# Reading the interface of a minibinder against an ArsR-type protein

A tryptophan in a loop, with arginines close by on either side, was the most distinctive residue of this site on the target, an HTH arsR-type domain-containing protein. Neighboring helices added charged, polar and hydrophobic side chains.

Target sequence: MPANALDMTFKALADPTRRAILARLALGETSVQELAKPFAMSLPAVSQHLKVLETAGLVTRGRAAQWRPCRLEPKALKEATEWLDQYRQFWEQSFGKLDLYLKDIQAKETDT

Starting 76-residue minibinder: SNAAAEAKLAAGVNKVLAKAEKGVESEEEEKELYDMGEDYFYEYMDKVGDDEEAKKEAMEKQKEFVKKLKEIIAKQ

Co-folded model of the target and the binder:
Amino acid sequence: MPANALDMTFKALADPTRRAILARLALGETSVQELAKPFAMSLPAVSQHLKVLETAGLVTRGRAAQWRPCRLEPKALKEATEWLDQYRQFWEQSFGKLDLYLKDIQAKETDT
Amino acid sequence: SNAAAEAKLAAGVNKVLAKAEKGVESEEEEKELYDMGEDYFYEYMDKVGDDEEAKKEAMEKQKEFVKKLKEIIAKQ
């Protein structure tokens, strides 16, 4: 993955509206009009978010169709997920250590 | 008013079609033309709000726009 492609992905994800749009598209493709309904946003505002997502490679649009459908493009998101996953062990190990510590504390309180 | 919004839509659509007639050299340019056209329709739909008759008319005009744009690009 080119270095700037990961940057583009995270820049696009750094917006709660764009993350919500991706969540809706994960359930299936839809039109801009249908996508805009639950967000209480104007169609131009949703269209602008979709352009950012498309430039980042997170969304594709149908071509030469009325009200071109919006579809999740999984590749960039998958690569971002894989990048994040390399760090997952740090908090899973720390969470396991906390669990052992909490069990130790509970055992000492019971002995008192 | 709807009349002002209709005039702006017509002018915008004609501008997109005229730009397409000058030539489309890449897939990026083709996509941009579809995007520009859609944005004019989105602005119109937003301005007419709850006017369901205007919305239905816009849907038909959008069909015509897409058809015309496809024809222009196919000739190139």

All structures and binding outcomes described here were computed predictions, not measurements. Each candidate was made from the parent sequence, meaning the best design up to that point.

## The target's loop and the helical surface beside it

The first candidate carried K63Y, replacing a lysine in binder helix 3 that rested against target Q66. Predicted binding strength shrank sharply. The model could not place this binder with confidence, so the cause was uncertain, though a rigid ring may have fitted the loop less well than a flexible lysine.

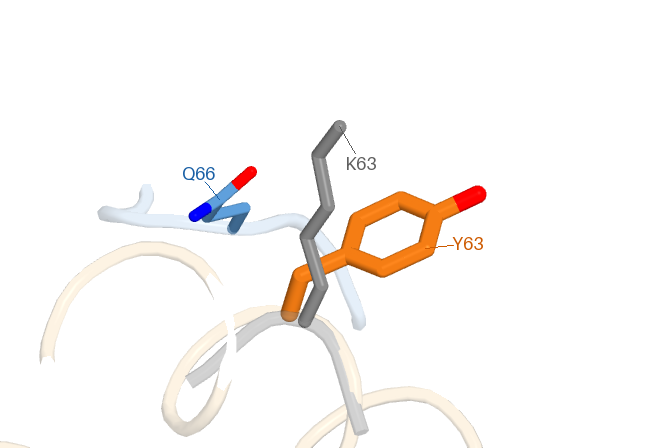
K63Y laid onto the parent's pose near target Q66, with the old side chain gray, the new one orange and target residues blue. Only one of the repeated predictions is pictured each time, with dashes for its possible hydrogen bonds; the description keeps to bonds found in a majority of the models.

Y34F+D46S altered binder helix 2, where Y34 grazed target R68 and D46 lay against target S42 and P44. Following these mutations, the modelled complex was less stable. No reliable pose emerged, and the loss could not be assigned to either mutation.

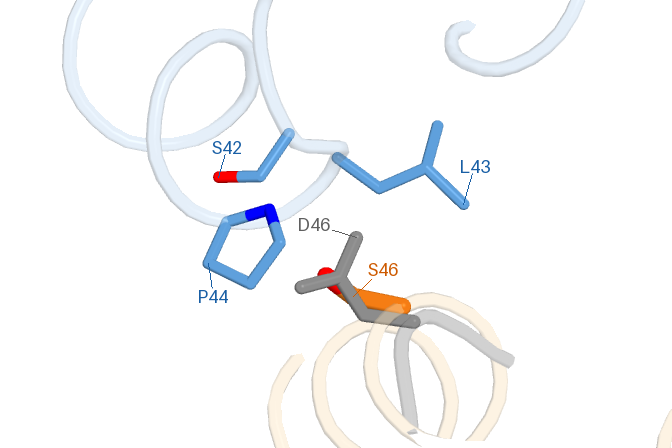
D46S beside target S42, L43 and P44.

Q62L replaced a helix 3 glutamine that leaned on target Q66 and W67. The predicted verdict for binding was improvement, and this candidate became the parent sequence. The leucine made no lasting target contact, but binder V66 gained contacts with target Q66 and W67, and binder M59 traded its backbone hydrogen bond to target Q66 for packing against target Q33. Binder F41 and Y42 let go of the tryptophan. The benefit was probably indirect, arising from a reseating of the helices.

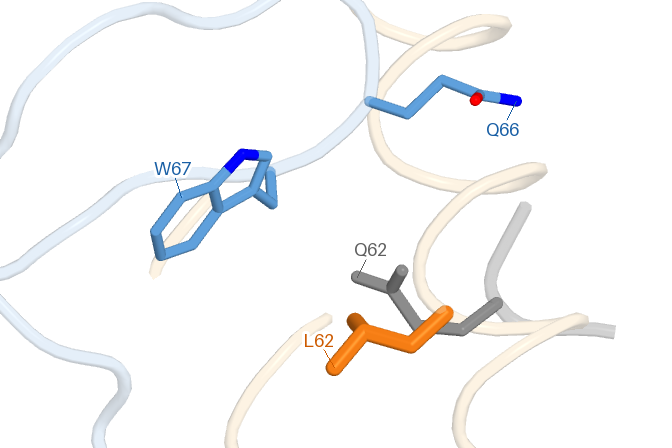
Q62L beside target Q66 and W67.

## The charged face of helix 2

D39R+E43D changed two acidic binder residues: D39 hydrogen-bonded to target S47 and formed a salt bridge with target K51, while E43 only brushed target P44. The resulting binder was predicted to grip far less firmly than the parent sequence. Its placement was uncertain, but an arginine facing the positive K51 would plausibly turn attraction into repulsion. E43D may also have contributed.

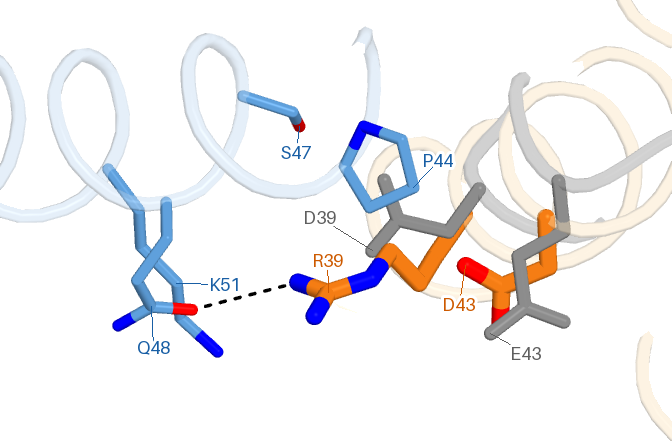
D39R+E43D with target P44, S47, Q48 and K51.

Next came D35S+K70L. Binder D35 touched target K51 and formed a salt bridge with target R68, despite lying near the target's acidic E54; binder K70 skimmed target A64 and A65. This candidate was expected to stick worse than the parent sequence. S35 hydrogen-bonded to target K51, L70 scarcely reached target R63, and binder V66 and K67 each lost packing on the loop. A neutral hydrogen bond may have been a poor substitute for the salt bridge, though neither mutation was tested alone.

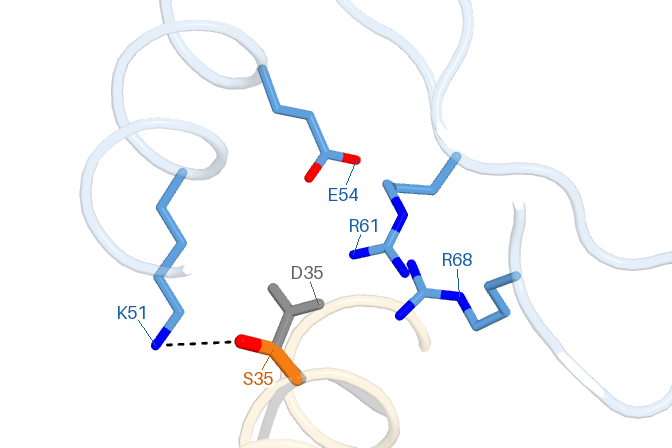
D35S among target K51, E54, R61 and R68.

## Around target Q33, E54 and the loop

In Y44F+M59N, binder Y44 in helix 2 had no persistent target contact, while M59 in helix 3 rested on target Q33. For this variant, predicted binding strength grew greatly, and both mutations entered the parent sequence. N59 hydrogen-bonded to target Q33, F44 still made no steady contact, and binder Y42 gained packing against target P44. Pairing two amides, each able to donate and accept hydrogen bonds, was a plausible explanation, but F44 could have helped from within the binder.

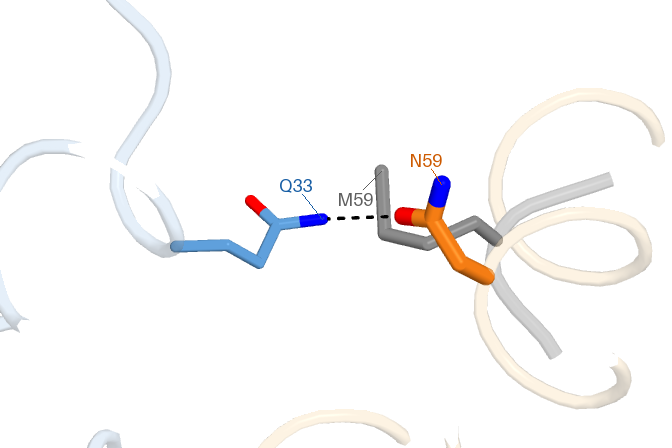
M59N beside target Q33.

E30F+K31N replaced two helix 2 residues that formed salt bridges, E30 with target R63 and K31 with target E54. Afterward, the computed complex was far less stable. There was no trustworthy pose to inspect, but neutral side chains could not have kept either charge pair, which likely mattered.

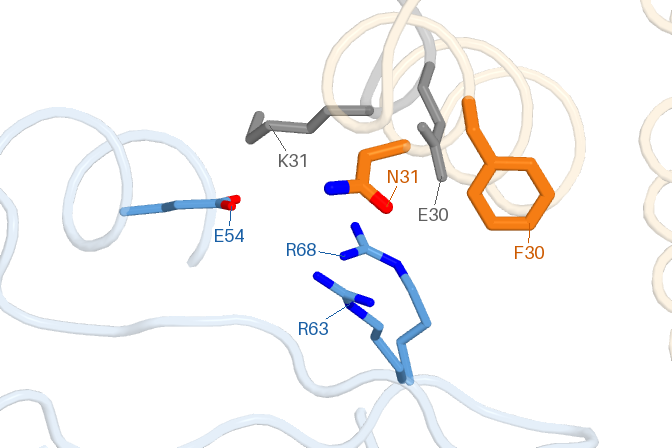
E30F+K31N with target E54, R63 and R68.

V66A changed the helix 3 valine that nestled against target Q66 and W67. The predicted verdict was severe impairment. Alanine made only glancing contact with target A65 and Q66, suggesting that valine's branched hydrophobic side chain was needed to reach the tryptophan.

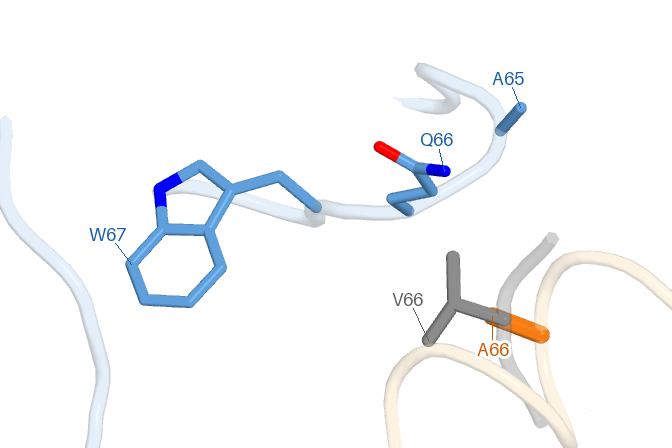
V66A beside target A65, Q66 and W67.

K70R, a turn further along helix 3, replaced the lysine that lightly touched target A64 and A65. It yielded a binder predicted to grip more firmly, and was carried forward. R70 lay against target R63 and hydrogen-bonded to the backbone of target A64. The flat guanidinium groups of arginines can stack despite their like charges, and here the added contacts apparently outweighed the repulsion.

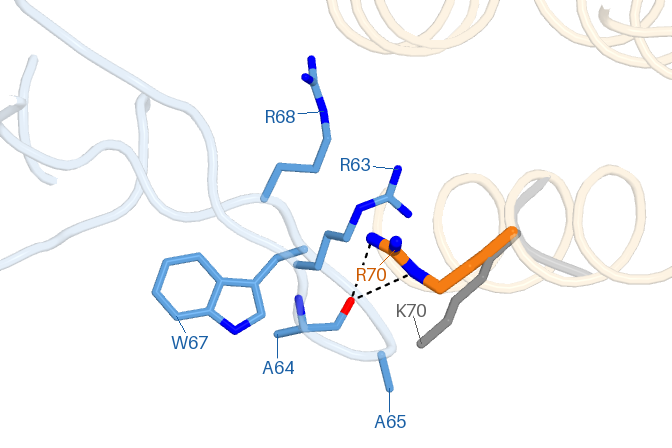
K70R with target R63, A64, A65, W67 and R68.

K31N+E43S returned to binder K31, salt-bridged to target E54, and binder E43, at the fringe of target P44. In the model, this binder stuck worse than the parent sequence. S43 remained marginal, while N31 lost the bridge and merely grazed target R68. The missing charge pair was the likelier cause, although it was not isolated.

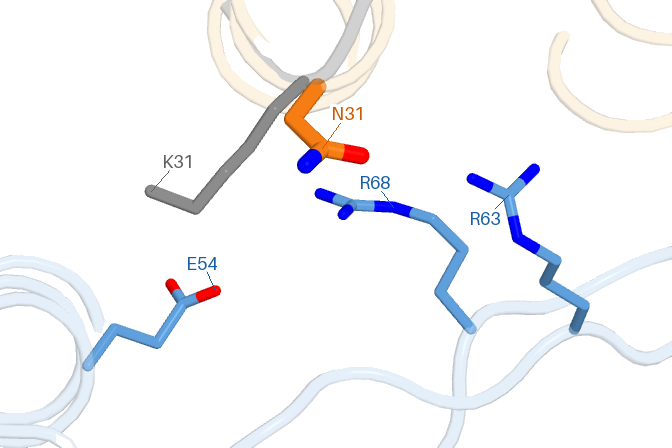
K31N near target E54, R63 and R68.

## The target's V32 and L43 patch and its surroundings

Y42L+R70Q involved both contacting helices. Binder Y42 spread across target V32, Q33, L43, P44 and S47, while R70 held target R63 and the A64 backbone. Predicted binding strength fell steeply. L42 kept target V32 and L43 and reached W67 but gave up the rest, and Q70 hardly touched target R63. Binder D46 gained contacts, whereas binder D35, M45 and V66 lost some. Leucine probably covered this partly polar patch less well than tyrosine, though the lost backbone hydrogen bond could also explain the drop.

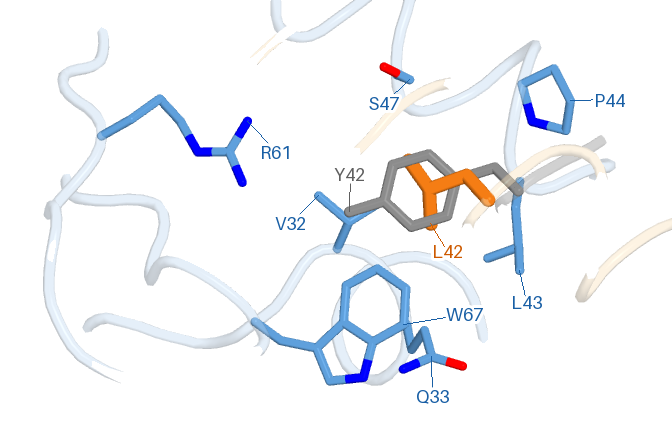
Y42L among target V32, Q33, L43, P44, S47, R61 and W67.

E43I+N59K replaced binder E43, which brushed target P44, and binder N59, the hydrogen-bond partner of target Q33. Following the pair, the modelled complex was much less stable. I43 stayed peripheral and K59 only skimmed Q33, although binder E38 gained packing on target R68. Lysine may have been too long and flexible to reproduce the amide pairing, but an effect of I43 could not be excluded.

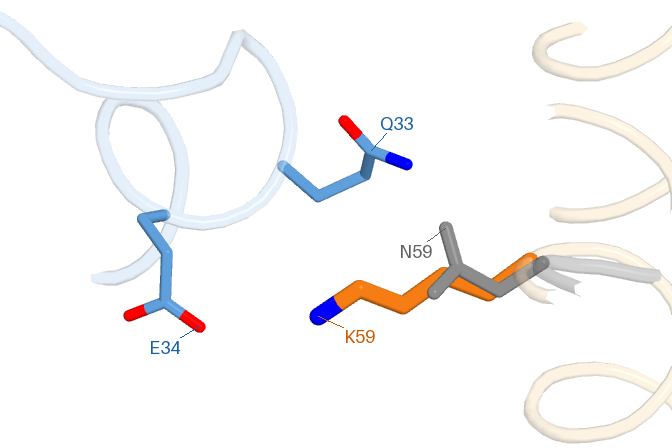
N59K beside target Q33 and E34.

E30R+R70Y changed both binder partners of target R63: E30 formed a salt bridge with it, and R70 lay alongside it. The computed verdict was a large impairment. No dependable pose was found. Reversing the charge at position 30 presumably repelled R63, and tyrosine may not have reproduced the arginine's hold on the loop backbone.

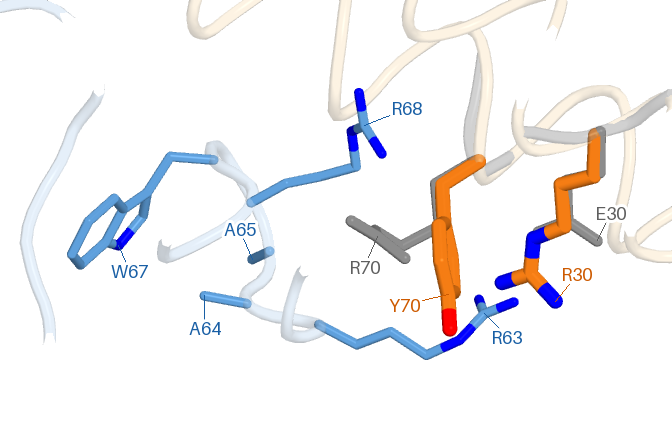
E30R+R70Y laid onto the parent's pose, with target R63, A64, A65, W67 and R68.

V66E revisited the binder valine seated on target Q66 and W67. It gave a binder expected to grip far less firmly than the parent sequence. E66 only grazed target Q66, W67 and R68, forming no salt bridge. Binder R70 gained contacts with target A65, but binder D35, Y42 and K67 lost packing. Together with V66A, this suggested that the spot called for hydrophobic bulk, despite the arginines nearby.

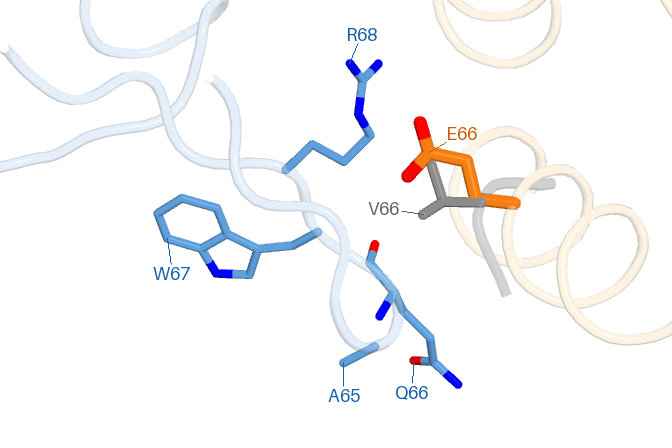
V66E with target A65, Q66, W67 and R68.

K31N+Y42D replaced the binder lysine paired with target E54 and the tyrosine covering the target's V32 and L43 patch. This candidate was predicted to stick much worse than the parent sequence, and could not be placed reliably. K31N had cost less when combined with E43S, hinting that a small, charged aspartate suited the largely hydrophobic patch poorly.

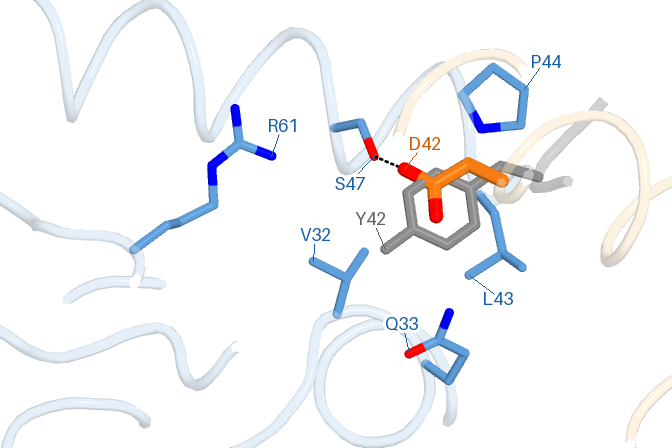
Y42D among target V32, Q33, L43, P44, S47 and R61.

M45Y changed a helix 2 methionine that rested on target L43. Predicted binding strength shrank greatly. Y45 kept that contact and reached target Q33, while binder Y42 lost its own contact with Q33. The two rings may have competed for space, but the contacts did not fully explain so large a loss.

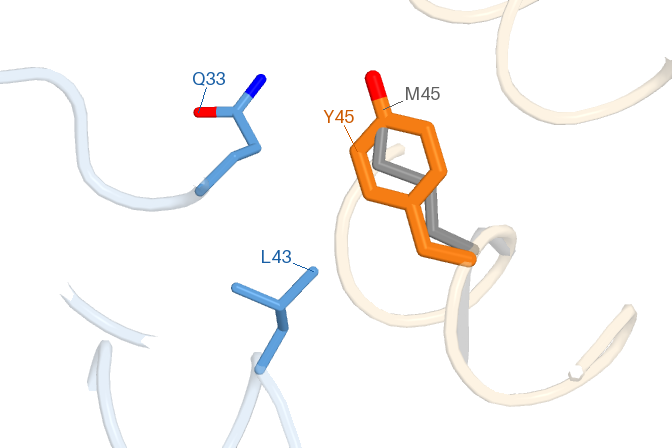
M45Y beside target Q33 and L43.

## The whole interface

The best design overall carried Y44F+M59N+Q62L+K70R. It had a confidently modelled interface and was predicted to bind far better than the starting design.

Final sequence: SNAAAEAKLAAGVNKVLAKAEKGVESEEEEKELYDMGEDYFYEFMDKVGDDEEAKKEANEKLKEFVKKLREIIAKQ

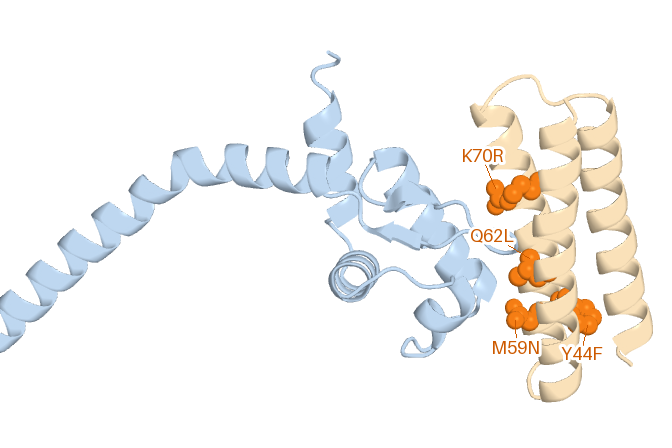
The final complex, with the target pale blue, the binder pale orange and side chains that differ from the start as orange spheres.

Along binder helix 2, the predictions favored charges complementary to the target's: E30 for target R63, K31 for target E54, D35 for target R68 and D39 for target K51. This support came from paired mutations, and binder E38, which bridged target R61 and R68, was never varied. Over the target's V32 and L43 patch, they favored a broad tyrosine at binder position 42 beside a flexible methionine at 45.

Along helix 3, they favored leucine at 62, lysine at 63, valine at 66 against target W67, and arginine at 70 to reach the loop backbone. Asparagine at 59, facing target Q33, was favored in combination with phenylalanine at 44. The predictions argued against removing or reversing the paired charges, shrinking or charging binder positions 42 and 66, and putting tyrosine at 45 or 63.